# Reading a nanobody interface, one mutant at a time

The target is the RNA polymerase sigma-70 region 2 domain-containing protein from a Chloroflexota bacterium.

Target sequence: MDEHERGLIERARSDPEAFGLLYDRHVAGIYRFVYARVGNAPAAEDVTAEVFINALRAIDRYRDLGRPFSC

Starting nanobody, numbered sequentially from its first residue: QVQLQESGGGLVQAGGSLRLSCAASGITSKIFFMAWYRQTPGKQRERIAIIIGAHVIIYVDSVKGRFTISRDDAKNTMYLQMNSLIPEDTAVYYCNLMANEDGPFREFWGRGTQVTVSS

Backbone model:
Amino acid sequence: MDEHERGLIERARSDPEAFGLLYDRHVAGIYRFVYARVGNAPAAEDVTAEVFINALRAIDRYRDLGRPFSC
Amino acid sequence: QVQLQESGGGLVQAGGSLRLSCAASGITSKIFFMAWYRQTPGKQRERIAIIIGAHVIIYVDSVKGRFTISRDDAKNTMYLQMNSLIPEDTAVYYCNLMANEDGPFREFWGRGTQVTVSS
Repeated sequence: MDEHERGLIERARSDPEAFGLLYDRHVAGIYRFVYARVGNAPAAEDVTAEVFINALRAIDRYRDLGRPFSC
Repeated sequence: QVQLQESGGGLVQAGGSLRLSCAASGITSKIFFMAWYRQTPGKQRERIAIIIGAHVIIYVDSVKGRFTISRDDAKNTMYLQMNSLIPEDTAVYYCNLMANEDGPFREFWGRGTQVTVSS
């Protein structure tokens, strides 16, 4: 995880714009991963959204040097 | 004390429209997402529309093209415009938001408003 992403994750705790930037940065990679498993675009979009929503719900448990935001 | 109050539910004929409102009071910090969920008896609550951050809007496939989520930040109010309603849209609709209340993220839910679509 690079220092820019680490800084963005830290900002996302208090800044909705930073969270939106994390979404923009990761959505394509997560979507490709999900699409490979579900095989249709509407389902892949919905599951991708759930990944990001659940990540925000868990952000207070995120520890520095921890997992990439995308997981 | 953050409180969410839904309004605009009711009985409507198939093909009709309703506009739901969710008024948030007591918000002292930034809102990170705002969403509408719905629940039919015997089923799990389903997210149908969400605004993430300032610009990302996502709908579940069953409502795309029929429902529109929007927000008015000056009023701390979210809306769900529901058009071309069908009986399968009958449910209790809940608003949901997440905000940073001076530290940890906190998630808030409204009490729900009934929408009934008659055939």

The structures are computer models, and every verdict on binding is a calculation based on how a structure prediction model scored the interface, not a measurement.

## 1. A54R

The first mutant changed A54, in the nanobody's CDR2 loop, to arginine. The alanine was small and uncharged, and made only slight contact with E17 of the target.

By the calculation the swap was neutral, so the starting design remained the current lead. In the model, R54 formed a salt bridge with the target's E17, but the binder's R47, in the framework, lost its salt bridge with the target's D46. One charge pair gained and another lost may explain why the score hardly moved.

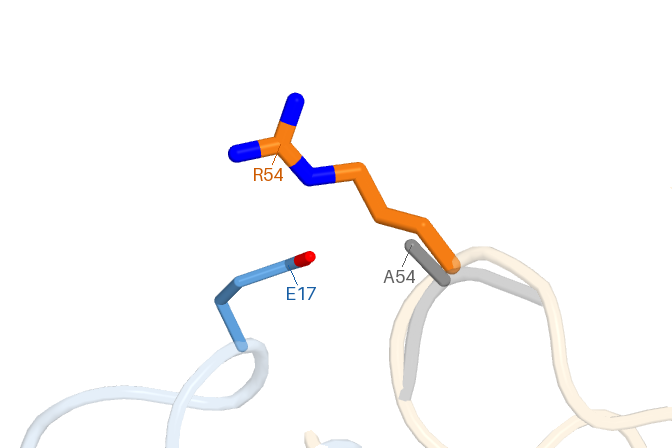
A54R beside E17 of the target, with the old side chain in gray, the new one in orange and the target residue in blue. Here and below, any dashes link polar atoms that lie close in one sampled model; only those that persist from model to model count as bonds in the text.

## 2. I52V

I52 also sits in CDR2, where its greasy side chain rested against the target's F19. This swap made it valine, which is just as nonpolar but slightly smaller.

The mutant underperformed in silico, and the current lead was kept. The model gave no placement of V52 that could be trusted, so there are no new contacts to read. The likely reason is size: a shorter side chain would be expected to fill the space against F19 less well.

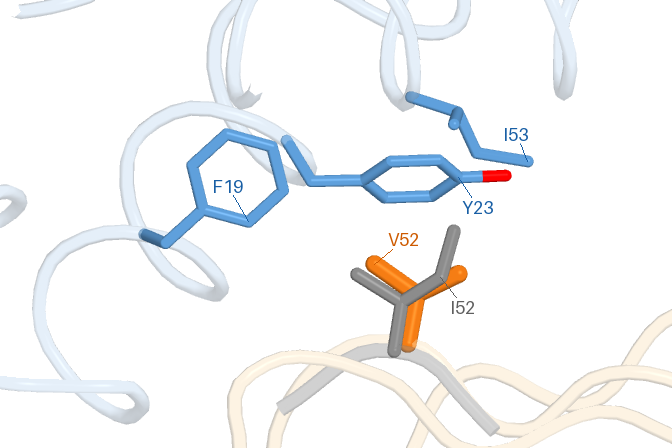
I52V near the target's F19, Y23 and I53.

## 3. I58D

I58, toward the end of CDR2, lay against Y23 and A49 of the target. The swap replaced this nonpolar side chain with aspartate, which is shorter and negatively charged.

It was predicted to weaken binding, and the lead did not change. The position of D58 could not be modelled reliably. A charged group is probably a poor substitute for a greasy one against the ring of Y23 and the methyl group of A49.

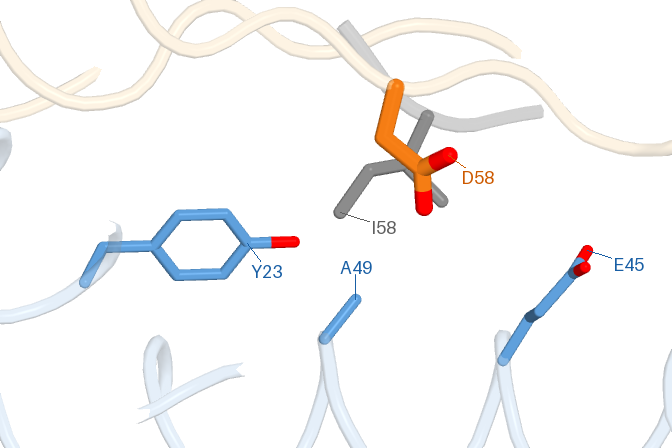
I58D near the target's Y23, E45 and A49.

## 4. H55R

H55, another CDR2 residue, packed against the target's G20 and hydrogen-bonded to D24. Arginine is longer and carries a full positive charge, and this part of the target offers two acids, E17 and D24.

The swap was expected to leave affinity about where it was, so the lead stood. R55 sat near E17, G20 and D24 but made only loose contact with them. Elsewhere on the binder, F33 no longer packed on the target's I53, and R47 lost both its hydrogen bond to the backbone of D46 and its salt bridge with that residue. Any benefit from the added charge may have been offset by these losses.

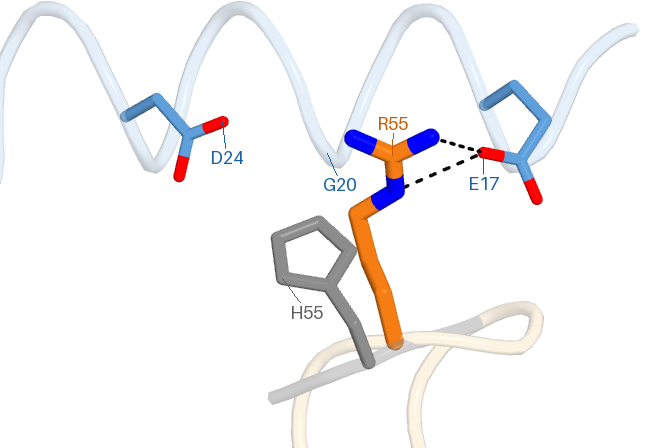
H55R near the target's E17, G20 and D24.

## 5. F32D

F32, in CDR1, was one of the binder's broadest contacts. Its aromatic ring covered R13, S14, D15, P16 and L56 of the target. The swap put a small, negatively charged aspartate there.

The mutant was inferior by the score and was not carried forward. The model did not settle on a dependable position for D32. The simplest inference is that aspartate could not replace the large nonpolar surface of the ring.

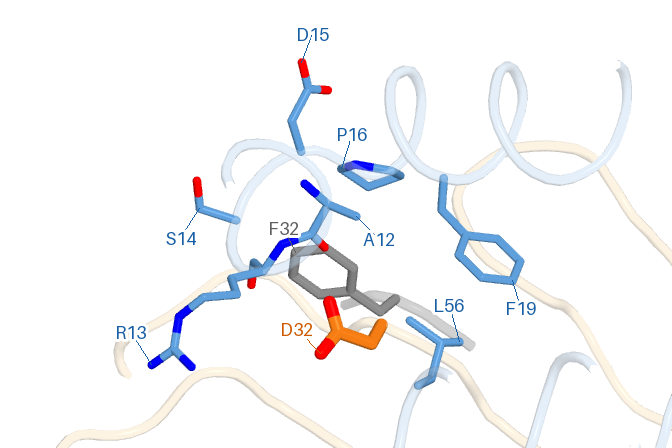
F32D near the target's A12, R13, S14, D15, P16, F19 and L56.

## 6. E107L

E107, in CDR3, packed against the target's R57 and formed a salt bridge with it. Leucine is similar in bulk but has no charge.

The calculation disfavored the swap, and the lead stayed as it was. No contacts could be assigned to L107 with confidence. Losing the negative charge opposite R57 is the probable cause, since leucine cannot form a salt bridge.

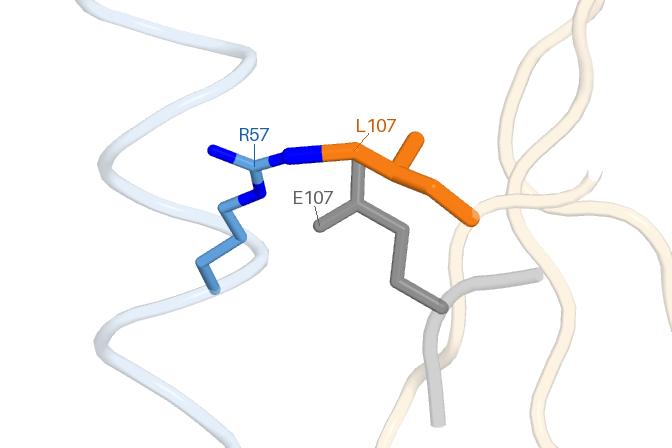
E107L beside the target's R57.

## 7. I58R

This mutant returned to I58, the CDR2 residue resting on the target's Y23 and A49, and made it arginine. Unlike aspartate, arginine is long and positively charged, and the target's E45 lies nearby.

Even so, the swap was expected to reduce affinity, and the lead was retained. R58 had no well-defined place in the model. Since charges of either sign scored worse here, the shared problem may be putting a full charge where a nonpolar side chain had been.

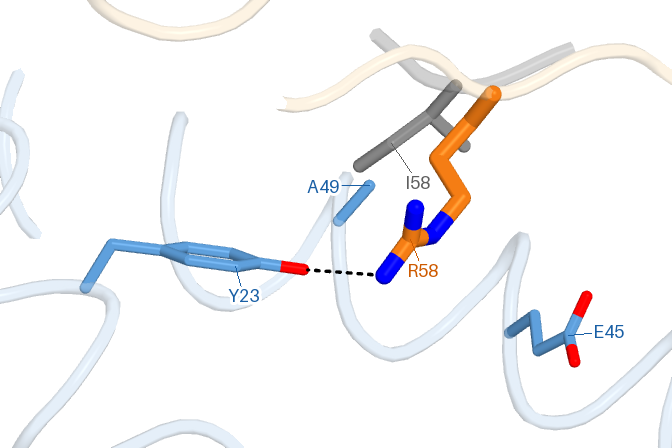
I58R near the target's Y23, E45 and A49.

## 8. G53K

G53, in CDR2, has no side chain and came only lightly into contact with the target's P16. The swap introduced lysine, which is long and positively charged.

This mutant ranked below the lead in silico and was dropped. The model offered no firm position for K53. Lysine's length may have been hard to fit where the binder had only a glycine against the target.

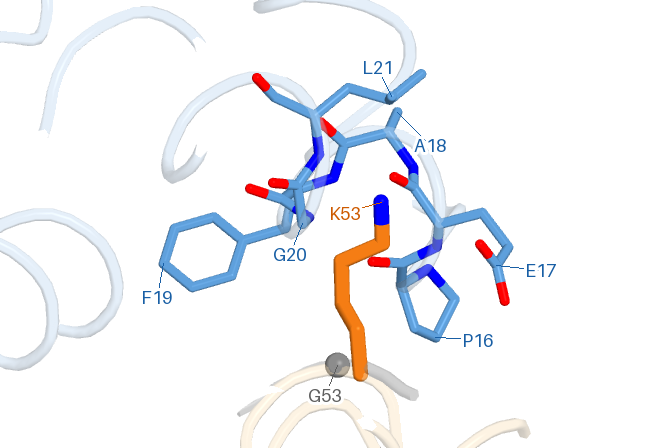
G53K laid onto the current lead's pose, near the target's P16, E17, A18, F19, G20 and L21.

## 9. I52L

The next swap went back to I52, which packed on the target's F19, and made it leucine. The two side chains have the same number of atoms and are equally greasy, but they branch at different points.

The calculation favored this mutant, and it became the current lead. L52 still packed on F19, while the binder's R47 lost its salt bridge with the target's D46. The listed contacts therefore don't explain the gain. Leucine's different shape may simply have suited the nonpolar surface better.

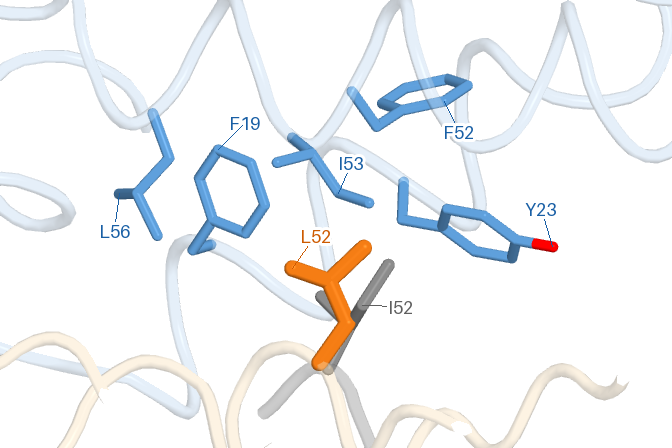
I52L near the target's F19, Y23, F52, I53 and L56.

## 10. M98E

M98, in CDR3, packed on L56 and R57 of the target. The swap exchanged its long, flexible, nonpolar side chain for negatively charged glutamate.

The mutant was far inferior by the score, so the I52L design stayed in the lead. E98 could not be placed with confidence. Although R57 is positively charged, glutamate did not pay off here, which suggests that the nonpolar contact with L56 mattered more than a possible charge pair.

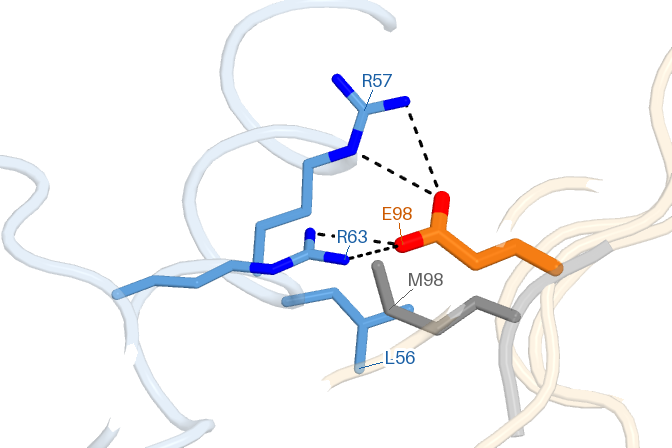
M98E near the target's L56, R57 and R63.

## 11. H55R + V56I + I58H + F105L

This mutant combined four swaps, three in CDR2 and one in CDR3. In the current lead, H55 only grazed the target's E17, V56 packed on Y23, and I58 packed on Y23 and A49. F105 covered R13, L56 and I59.

Together the swaps were predicted to strengthen binding, and the mutant became the new lead. R55 now formed a salt bridge with the target's D24, and I56 kept the contact with Y23. H58 packed on A49 alone, and L105 held on to L56 and I59 but not R13. The binder's R47 regained its salt bridge with D46. The new charge pairs probably helped, but the gain belongs to the set and cannot be credited to any single swap.

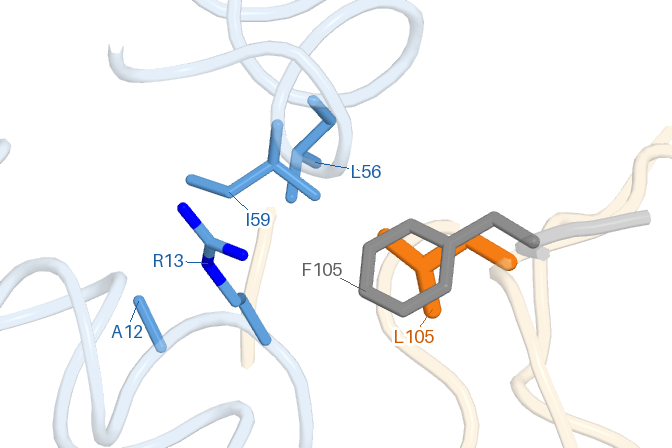
F105L, one of the four swaps, near the target's A12, R13, L56 and I59.

## 12. I31V + L52F + I56L + E107V

Four more swaps were made together. I31, in CDR1, lightly touched the target's P16. In CDR2, L52 packed on F19 and Y23, and I56 packed on Y23. In CDR3, E107 packed on R57 and formed a salt bridge with it.

The combination was strongly disfavored by the calculation, and the lead was unchanged. None of the four new side chains had a reliable modelled position. Replacing E107 with uncharged valine removed the partner for R57, a plausible part of the loss given the earlier result with leucine. The other three shares cannot be separated.

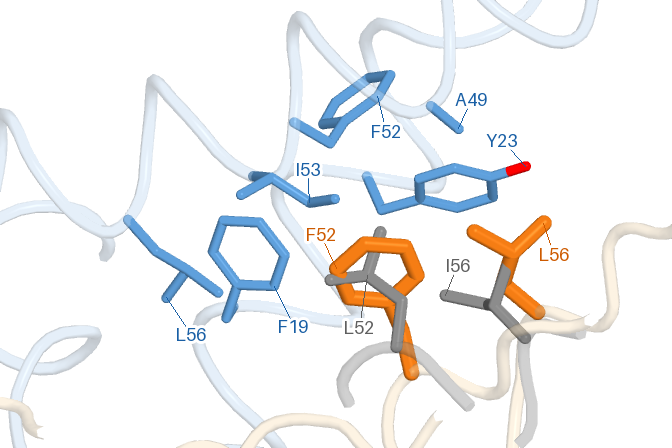
L52F and I56L near the target's F19, Y23, A49, F52, I53 and L56.

## 13. I31Y + N100S + L105D + E107Q

In this mutant, I31 became tyrosine in CDR1, and three CDR3 residues changed as well. I31 sat loosely by the target's P16, and N100 by R13 and S14. L105 packed on L56 and I59, and E107 paired with R57.

The mutant was expected to bind much more weakly than the lead, which was kept. Again, the model was unsure where the new side chains belonged. The most likely contributors are a charged aspartate in place of a greasy leucine and a neutral glutamine in place of the glutamate facing R57. The data cannot divide the loss between them, or rule out a part for Y31 or S100.

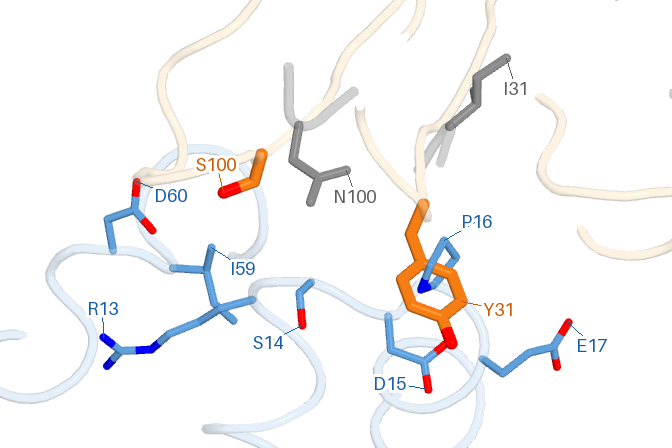
I31Y and N100S laid onto the current lead's pose, near the target's R13, S14, D15, P16, E17, I59 and D60.

## 14. G53A

G53 in CDR2, still a glycine that barely met the target's P16, was now changed to alanine. This adds a single methyl group.

The mutant outperformed the lead in silico and took its place. A53 made light contact with both P16 and G20. Next to it, the side chain of R55 now hydrogen-bonded to the backbone of the target's G20 and packed on that residue, while the binder's F32 lost its contact with R13. A methyl group is probably small enough to fit here and add a little nonpolar contact.

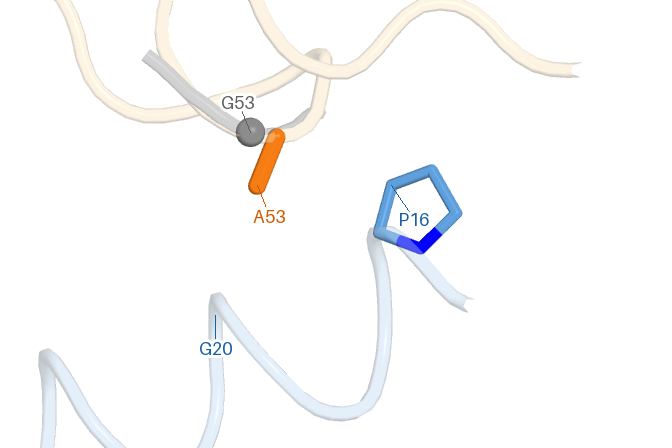
G53A near the target's P16 and G20.

## 15. L52F + A53I + N100V + P104R

This mutant enlarged two neighboring CDR2 residues and changed two in CDR3. L52 lightly touched the target's L56, and A53 did the same with P16 and G20. N100 sat near R13 and S14, and P104 near D60.

The set underperformed the lead and was not carried forward, even though it gained contacts. The binder's new F52 packed on the target's F19, F52 and I53, I53 of the binder packed on P16, and V100 packed on S14. R104 formed a salt bridge with D60, and the binder's F32 reached F19. In return, R55 no longer packed on G20, and L105 lost I59. The added bulk in CDR2 may have disturbed its surroundings, but the contacts don't settle the matter, and no single swap can be blamed.

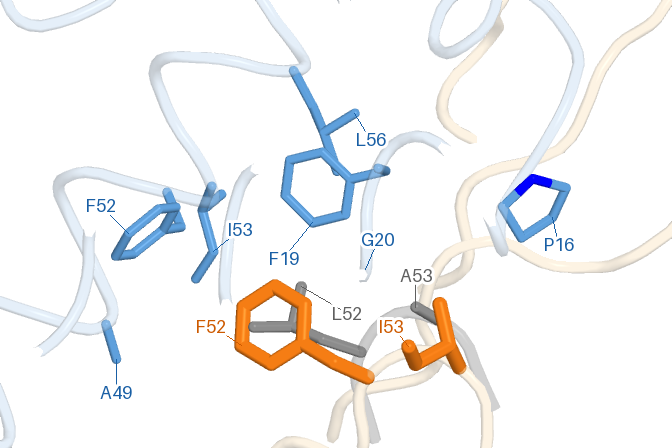
L52F and A53I near the target's P16, F19, G20, A49, F52, I53 and L56.

## 16. N100K

N100, in CDR3, had only light contact with R13 and S14 of the target. The swap made it lysine, which is longer and positively charged.

The score barely separated this mutant from the lead, which stayed in place. K100 packed on S14, but the binder's L105 lost its contact with I59. A small gain at one position and a small loss at another would fit a neutral result.

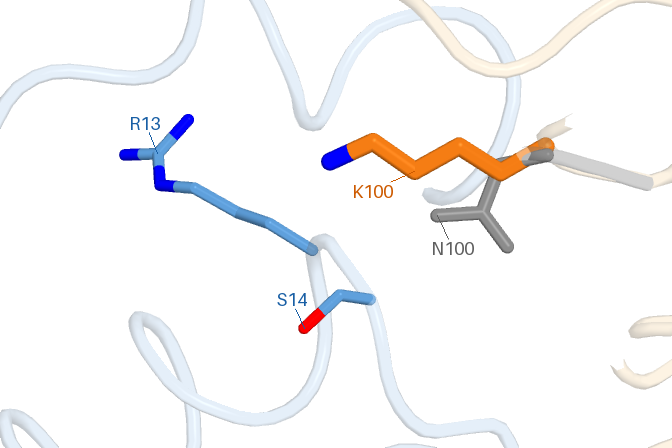
N100K near the target's R13 and S14.

## 17. R55S + P104L + L105I + E107N

Here one CDR2 residue and three CDR3 residues changed together. R55 formed a salt bridge with the target's D24, and its side chain packed on G20 and hydrogen-bonded to that residue's backbone. P104 lay close to D60. L105 packed on L56 and I59, and its own backbone hydrogen-bonded to D60. E107 formed a salt bridge with R57.

The calculation put this mutant far below the lead, which was kept. None of the replacements could be located dependably. Both serine and asparagine are uncharged, so the salt bridges with D24 and R57 could not have survived, and that is the likeliest reason. How much L104 or I105 added is unknown.

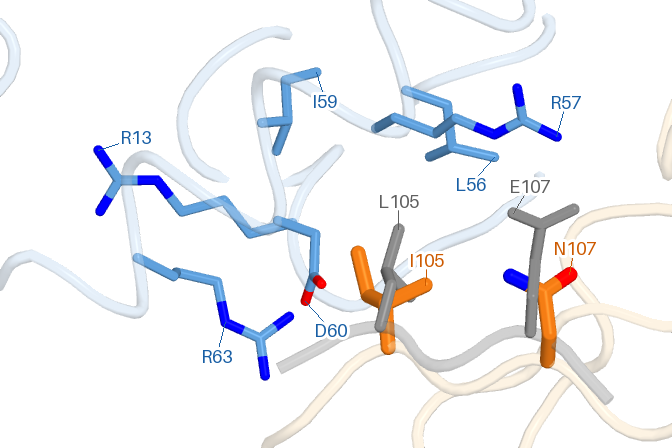
L105I and E107N near the target's R13, L56, R57, I59, D60 and R63.

## The best design

The best design overall was the G53A mutant. It also carried I52L, H55R, V56I, I58H and F105L, and was predicted to bind far better than the starting nanobody.

Final sequence: QVQLQESGGGLVQAGGSLRLSCAASGITSKIFFMAWYRQTPGKQRERIAIILAARIIHYVDSVKGRFTISRDDAKNTMYLQMNSLIPEDTAVYYCNLMANEDGPLREFWGRGTQVTVSS

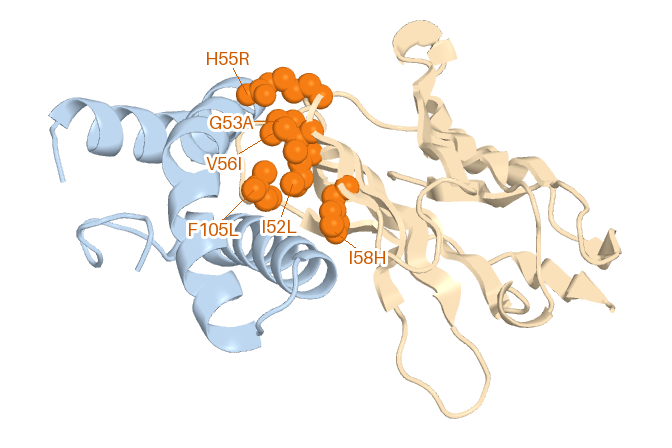
The whole final complex, with the target in pale blue, the nanobody in pale orange and the side chains that differ from the start shown as orange spheres.

## What this target wants from a binder

The predictions favor a greasy core ringed by matched charges. In the final model, the binder's F32, F33, M98 and L105 all packed on the target's L56. Positions 32 and 98 call for large nonpolar side chains, since an acid scored worse at either one. Leucine served well at 105, though it was only ever tested alongside other swaps.

Around that core, the target's charged residues want opposite charges. E107 faced R57, and every uncharged replacement there came with a loss, though only leucine was tested alone. R47 paired with D46 and E50, and K64 with E45. R55 paired with D24, but arginine there was neutral alone and helped only as part of a set.

CDR2 depends on size and shape. Leucine is the favored choice at 52, ahead of isoleucine, which in turn beat valine. Alanine is favored at 53, where lysine scored worse and isoleucine appeared only in a losing set. At 58, avoid a full charge of either sign. Histidine was tolerated there within a winning set, as was isoleucine at 56.

Positions 54 and 100 look forgiving, as a long, positively charged side chain at either one left the score about the same. The broader caution is that a new contact is not a gain in itself: several mutants made one and lost another elsewhere.